Side-chain swaps in a minibinder for a single-stranded DNA-binding protein

The surface covered by the binder takes in a helix, a strand and neighbouring loops of the single-stranded DNA-binding protein from Rickettsiales, together with part of the acidic tail that ends the modelled chain. The 69-residue binder meets this surface with its first and third helices. All structures and binding outcomes here are computed predictions, with no affinity measurements behind them.

Target sequence: MRNSAEIQLIGYVYQDARCPNERDYPNWVVFKLCVNRKYKDKNGEEKQDTSWFECKSNSETMSKLIKLYVKDKMGLFVRGIPKAKAYTTSSGTAEANIEVLVTEFNILTYPKEKTDTTEQSNGRYKIESGTKAVIPEAEIYDDEIPFS

Starting binder: NDETDKEARRYLRELHRRRVEDLNGSLEAAEAFYREFMRKAEDFPEYIREFLRSHMRVYKRLIERRRQQ

This is the structural model for those sequences.
């Protein structure tokens, strides 16, 4: 019997991918992926959960791609091997971290350039109600990334 | 090398723009871009070529889904 565990994520990159110890471990690269989930509670109010995943690679090919292409605020699809890690914070609280050994990723969105306005990061879905600032449908379809 | 990586990055940004624009427009234009992109991907080294192809498979599936609507 072949053992298998795999996770698929769609989320946003927090900070450029980095190589923490380039001298001793030049192929180890890491980045964080932020995954938000919106839902409505029993009162009909919209709520949001945020989950963080530490994505990493030690493959020469994959790590090269991650270093070249994974930049802050990009939307990514990530596929990889999950591993749960527990740790204790400095305040003594037990917390969990989910690490993902990246086997595949796709760039889904690029961050938009900042403007003089403040609306860039506020979600173009709702800022210009009744205007022509339309959210592209491809970004709406990112939860339907096909496997094969 | 740096020039190959810059060119691949430019193609990926073009793919993103077309994914947003063409899927809201003409399916014929989207399919034409798909064919041209797949042809250009053959000119890249293997590690970037498969990366580009992976991105294009997603685009092709979005075209197929829109065609069914």
């Amino acid at each position: 019997m072949r053992n298998s565990a795999e996770i698929q994520l769609i989320g946003y990159v927090y900070q450029d991918a980095r190589c923490p110890n380039e001298r001793d471990y030049p192929n180890w690269v890491v980045f964080k992926l932020c995954v938000n989930r919106k839902y409505k509670d029993k009162n009909g109010e919209e709520k949001q959960d945020t989950s963080w995943f530490e994505c990493k690679s030690n493959s020469e090919t994959m790590s090269k791609l991650i270093k070249l292409y994974v930049k802050d605020k990009m939307g990514l699809f990530v596929r990889g091997i999950p591993k749960a890690k527990a740790y204790t914070t400095s305040s003594g609280t037990a917390e969990a971290n989910i690490e993902v050994l990246v086997t595949e990723f796709n760039i889904l969105t690029y961050p938009k350039e900042k403007t003089d306005t403040t609306e860039q990061s506020n979600g173009r879905y709702k800022i210009e109600s009744g205007t022509k600032a339309v959210i592209p449908e491809a970004e709406i379809y990112d939860d339907e990334i096909p496997f094969s | 090398n740096d020039e190959t990586d810059k060119e691949a990055r430019r193609y990926l940004r073009e793919l993103h723009r077309r994914r947003v624009e063409d899927l809201n427009g003409s399916l014929e234009a989207a399919e034409a871009f798909y064919r041209e992109f797949m042809r250009k991907a053959e000119d890249f080294p293997e590690y970037i070529r498969e990366f580009l192809r992976s991105h294009m498979r997603v685009y092709k599936r979005l075209i197929e889904r829109r065609r069914q609507q």

Each step applies one or two swaps to the baseline, the best design so far, and is judged against it.

1. What swapping His55 to Gln does, in essence, is reduce predicted binding. From the binder's third helix, histidine packs against the target's Asn106 and Ile107 and hydrogen-bonds to the Ile107 backbone. Glutamine adds hydrogen bonds to the target's Asn106 and Phe105 backbone but stops packing on Ile107, and the pose shifts. The extra bonds apparently cannot replace the ring's fit against the strand.

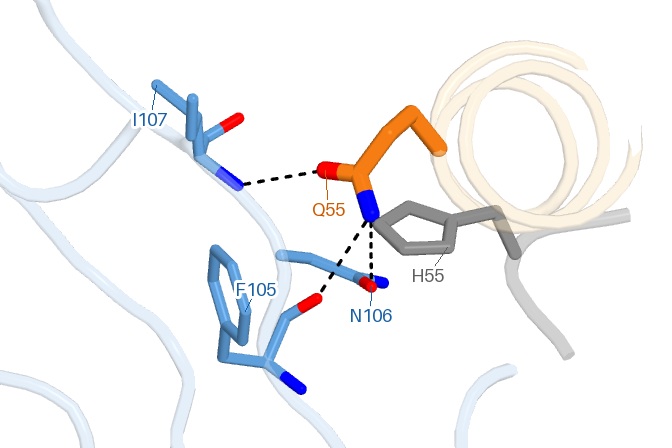
His55 to Gln beside the target's Phe105, Asn106 and Ile107, with the old side chain gray, the new one orange and target residues blue. Only one of the repeated predictions is pictured each time, with dashes for its possible hydrogen bonds; the description keeps to bonds found in a majority of the models.

2. With Val20 to Phe and Val58 to Glu, the modelled complex seems more loosely bound. In the first helix, Phe20 only grazes the target's Leu108. In the third, Glu58 gives up valine's light contact with the target's Asn106, Ile145 and Pro146. The binder shifts, and its Arg61 and Arg65 lose contacts with the tail. A carboxylate may be unwelcome beside this acidic segment, but the two swaps cannot be judged separately.

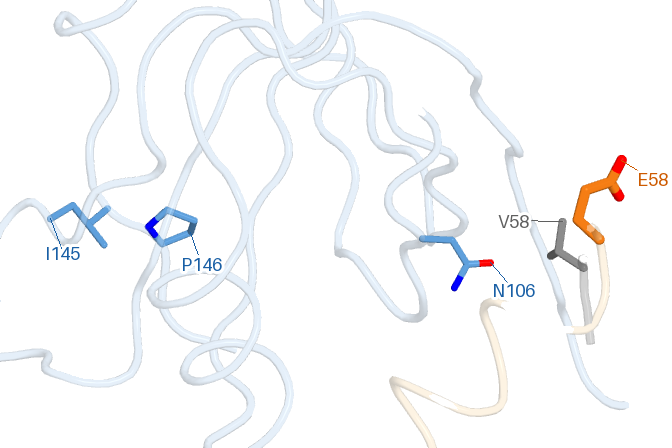
Val58 to Glu, with the target's Asn106, Ile145 and Pro146.

3. Introduced into this binder, Thr4 to Ile is a neutral change for predicted binding. Neither side chain, early in the first helix, makes lasting contact with the target, so the added hydrophobic surface has no evident partner. The starting design remains the baseline.

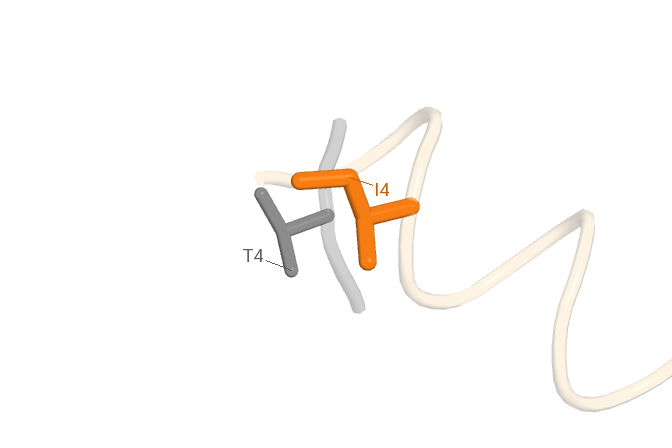
Thr4 to Ile, with no target residue near enough to draw.

4. Ala8 to Tyr probably leaves the binder holding the target far less tightly, according to the prediction. Alanine, in the first helix, just brushes the target's Tyr69, whereas the variant cannot be placed on the target with confidence. A plausible reading is that the helix passes too close here to admit an aromatic ring.

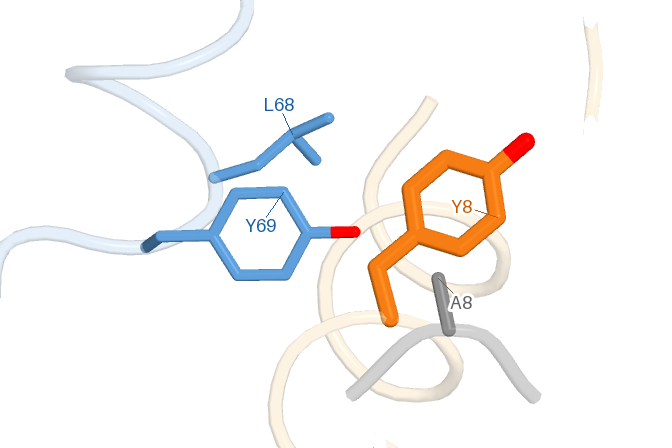
Ala8 to Tyr near the target's Leu68 and Tyr69, with the variant laid onto the earlier pose.

5. The effect of Arg65 to Tyr is to reduce predicted binding. Near the end of the third helix, arginine lies against the target's Glu144 and forms a salt bridge with it. Tyrosine finds no stable partner, the pose moves, and the binder's Arg61 leaves the target's Pro146. A long, positive side chain seems better suited to the acidic tail.

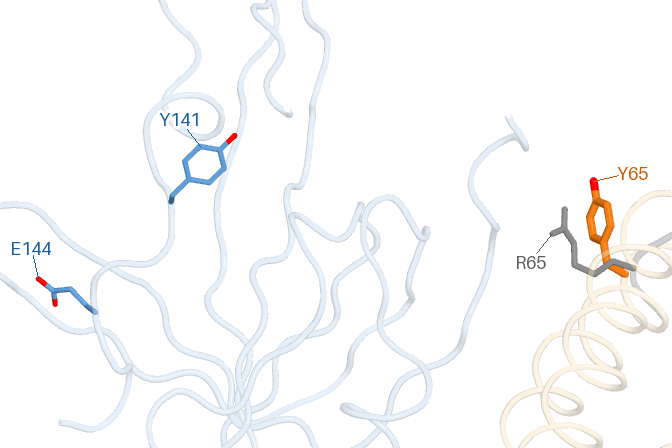
Arg65 to Tyr, with the target's Tyr141 and Glu144.

6. With Leu23 to Lys, the complex is predicted to be more tightly bound. This loop position has no steady contact with the target before or after, and the salt bridge from the binder's Arg65 to the target's Glu144 even disappears, so contacts do not explain the gain. Added positive charge may complement the tail from a distance. Lys23 enters the baseline.

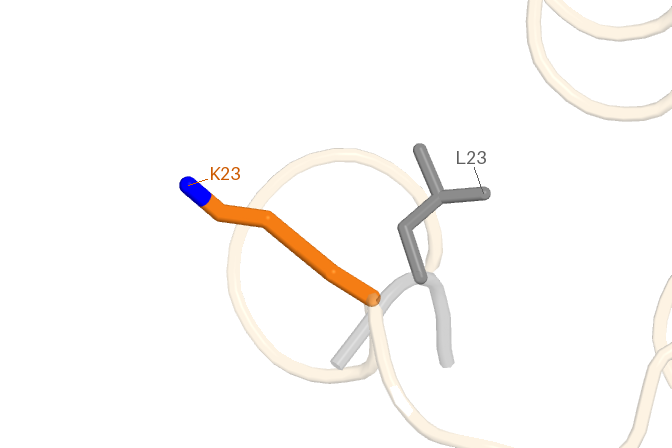
Leu23 to Lys, with no target residue within drawing range.

7. Introduced into the new baseline, His55 to Gln is a setback for predicted binding. Glutamine again bonds to the backbone of the target's Phe105 and Ile107 while forfeiting histidine's packing on Ile107. The binder's Ser54 also loses hydrogen bonds, and its Ile48 leaves the target's Tyr69. The repeated result suggests that backbone bonding alone is insufficient at position 55.

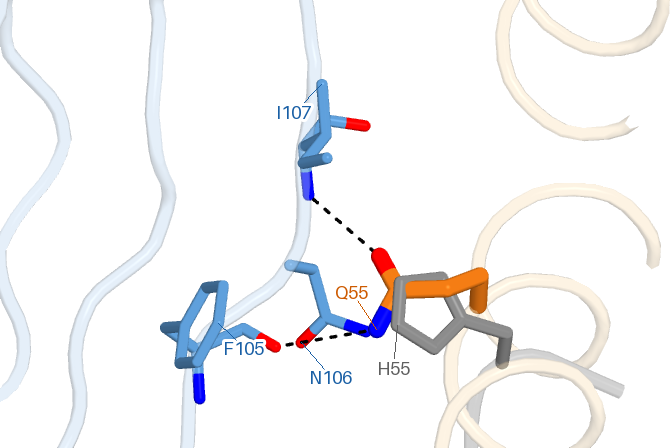
His55 to Gln, with the target's Phe105, Asn106 and Ile107.

8. His55 to Tyr is expected to leave the binder holding the target about as tightly. Tyrosine drops histidine's backbone hydrogen bond and its contact with the target's Asn106, yet still packs on Ile107. Taken with the glutamine results, this suggests that a ring against Ile107 matters more than hydrogen bonding. The baseline keeps histidine.

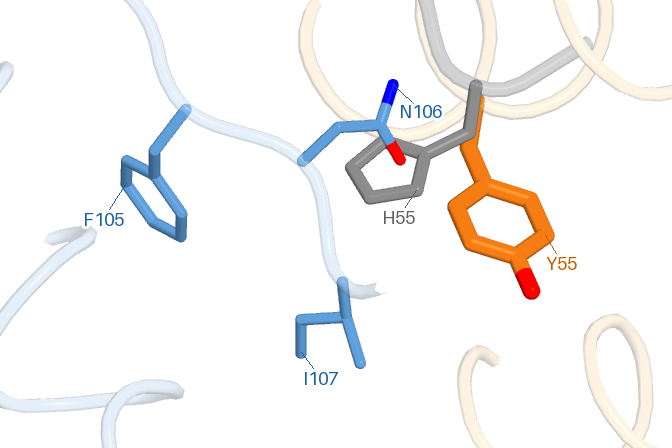
His55 to Tyr, with the target's Phe105, Asn106 and Ile107.

9. What Asp5 to Glu does is greatly boost predicted binding. Both residues pack on the target's Leu68, but glutamate is one methylene longer and generally favors helices more. The binder's Ala8 gains a backbone hydrogen bond to the target's Tyr69, and its Arg9 now packs on Leu68, though close to the target's similarly charged Lys71. The first helix may be better seated, but these contacts also arise in step 8 without benefit and cannot fully explain the gain. Glu5 is carried forward.

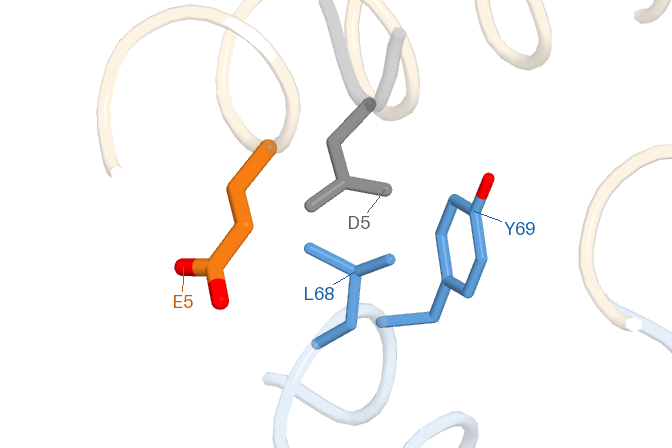
Asp5 to Glu, with the target's Leu68 and Tyr69.

10. With Arg13 to Asn, the modelled complex seems far more loosely bound. Arginine, midway along the first helix, packs on the target's Tyr110. Asparagine offers a hydrogen bond instead, and the contacts just gained by the binder's Ala8 and Arg9 vanish. A short, neutral amide probably cannot match arginine's broad contact with an aromatic ring.

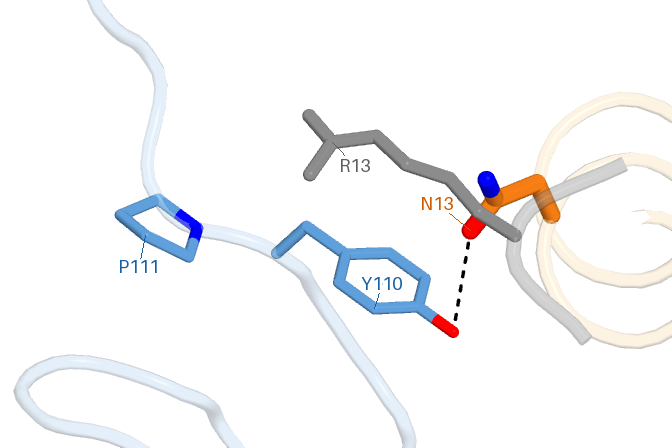
Arg13 to Asn, with the target's Tyr110 and Pro111.

11. In this binder, Ser54 to Gln is a neutral change for predicted binding. Serine, in the third helix, scarcely reaches the target's Asn106. Glutamine packs against it and hydrogen-bonds both to it and to the backbone of the target's Phe105. The cost of desolvating and ordering a longer polar side chain may cancel those gains, and Ser54 stays.

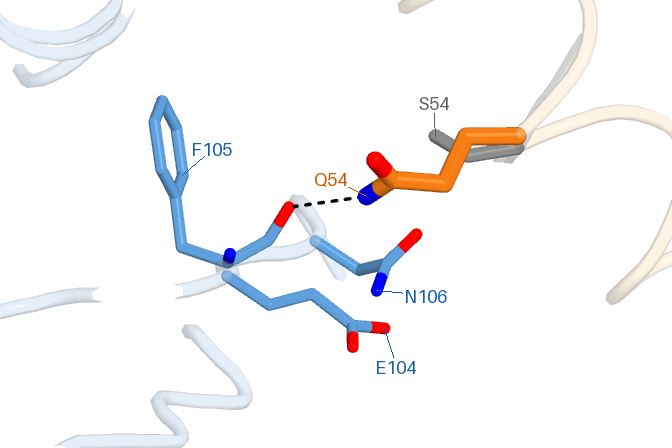
Ser54 to Gln, with the target's Glu104, Phe105 and Asn106.

12. Tyr47 to Asp is predicted to leave the binder attached far less tightly. From the third helix, tyrosine rests on Thr61, Lys64 and Leu65 of the target's helix. Aspartate replaces all this with a salt bridge to Lys64, the pose shifts, and the binder's Ala8 and Arg9 lose contacts. An exposed ion pair seems poor compensation for aromatic packing.

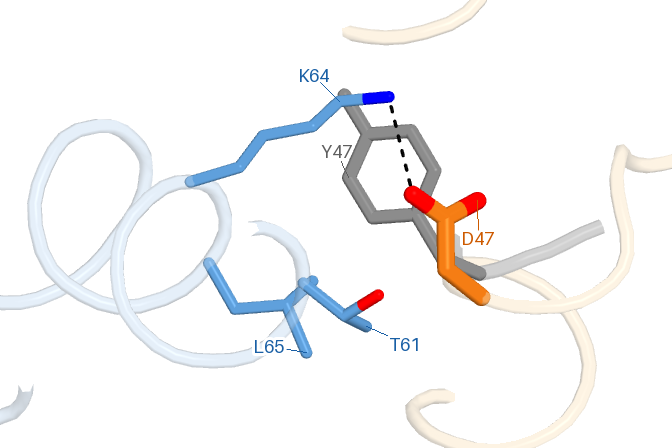
Tyr47 to Asp, with the target's Thr61, Lys64 and Leu65.

13. What Tyr11 to Phe and His16 to Tyr do together is boost predicted binding. Both lie in the first helix, where position 11 has no steady target contact in either form. His16 bonds to the backbone of the target's Leu108 and packs on Tyr110, while Tyr16 trades that bond for packing across Leu108, Thr109 and Tyr110. The binder's Arg13 also gains a salt bridge to the target's Glu139. The broader packing is a plausible contributor, although neither swap is tested alone. Both join the baseline.

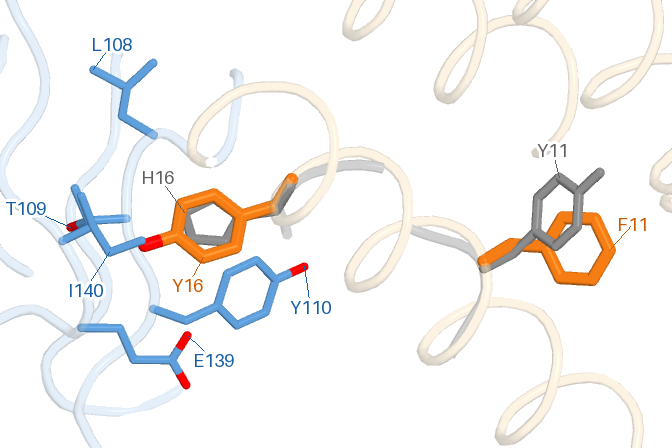
His16 to Tyr and Tyr11 to Phe, with the target's Leu108, Thr109, Tyr110, Glu139 and Ile140.

14. With Tyr16 to Arg, the complex is predicted to be far more loosely bound. Of tyrosine's three packing partners on the target, arginine keeps only Tyr110. The binder's Arg13, Arg19 and Val20 also lose contacts with the target's Glu139, Leu108 and Ile140, respectively. Despite the acidic tail nearby, this site appears to prefer a ring to another positive charge.

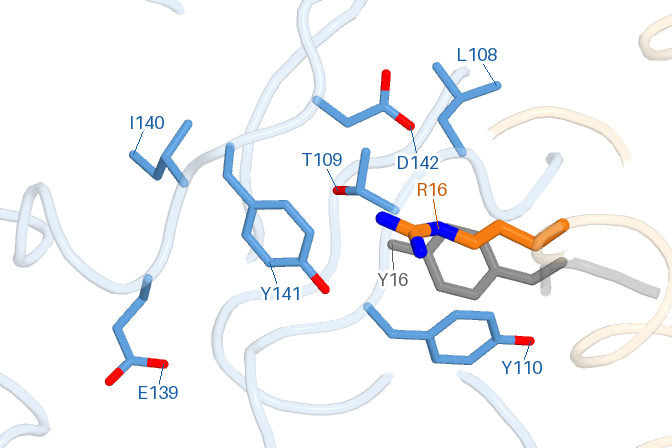
Tyr16 to Arg, with the target's Leu108 to Tyr110 and Glu139 to Asp142.

15. Introduced together, Val58 to Leu and Arg61 to Pro are a severe setback for predicted binding. By now Val58 packs on the target's Asn106, Ile145 and Phe147, of which leucine retains only Asn106. Proline loses arginine's contact with the target's Pro146, and the pose shifts. Lacking a backbone amide hydrogen, proline may distort the third helix, though leucine could share the blame.

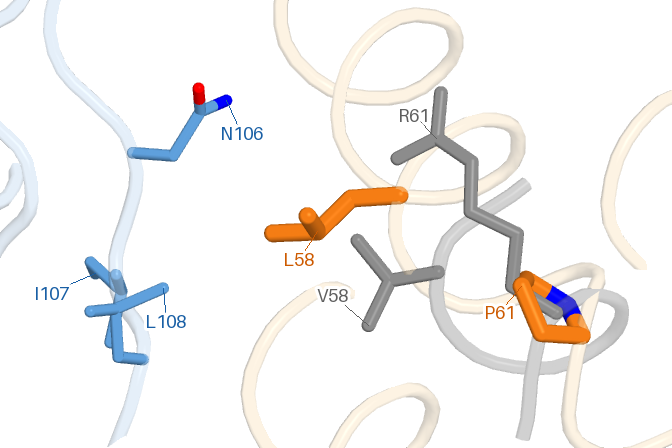
Val58 to Leu and Arg61 to Pro near the target's Asn106, Ile107 and Leu108, with the old binder laid onto the new pose.

16. Tyr47 to Asp, applied to the current baseline, is expected to leave the binder holding the target far less tightly. As in step 12, a salt bridge to the target's Lys64 replaces packing on Thr61, Lys64 and Leu65, and the binder's Ala8 and Arg9 lose contacts. The recurrence suggests that Tyr47 helps seat both binder helices.

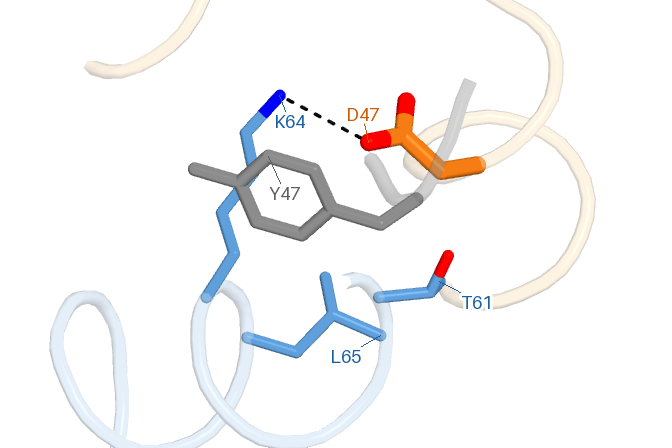
Tyr47 to Asp, with the target's Thr61, Lys64 and Leu65.

The best design is the baseline from step 13, carrying Asp5 to Glu, Tyr11 to Phe, His16 to Tyr and Leu23 to Lys. Its interface is modelled with confidence, and it is predicted to bind far better than the starting design.

Final binder: NDETEKEARRFLRELYRRRVEDKNGSLEAAEAFYREFMRKAEDFPEYIREFLRSHMRVYKRLIERRRQQ

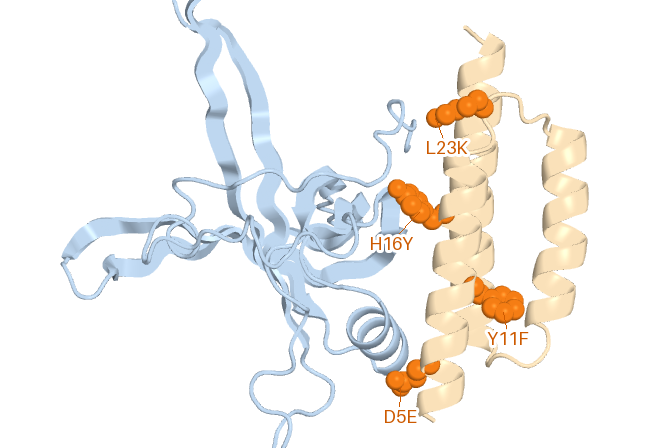
The whole final complex, with the target pale blue, the binder pale orange and side chains that differ from the start as orange spheres.

Against the target's helix, the predictions favor an aromatic ring at binder position 47, glutamate over aspartate at 5, and a small residue at 8. The binder's Arg9, Leu12 and Phe51 also pack there, although they are never varied. Along the target's strand and its Tyr110, the predictions favor arginine at binder position 13 and rings at 16 and 55, with tyrosine at 16 and either histidine or tyrosine at 55. Toward the acidic tail they favor arginine at 65 and, on the weaker evidence of paired swaps, keeping Val58 and Arg61. Lysine at 23 is also preferred, without direct contact.

The changes to avoid are bulk at binder position 8, probably proline within the third helix, and any trade of broad packing for an isolated hydrogen bond or salt bridge. In these models, the target favors side chains that lie closely against it over those that merely add polar contacts.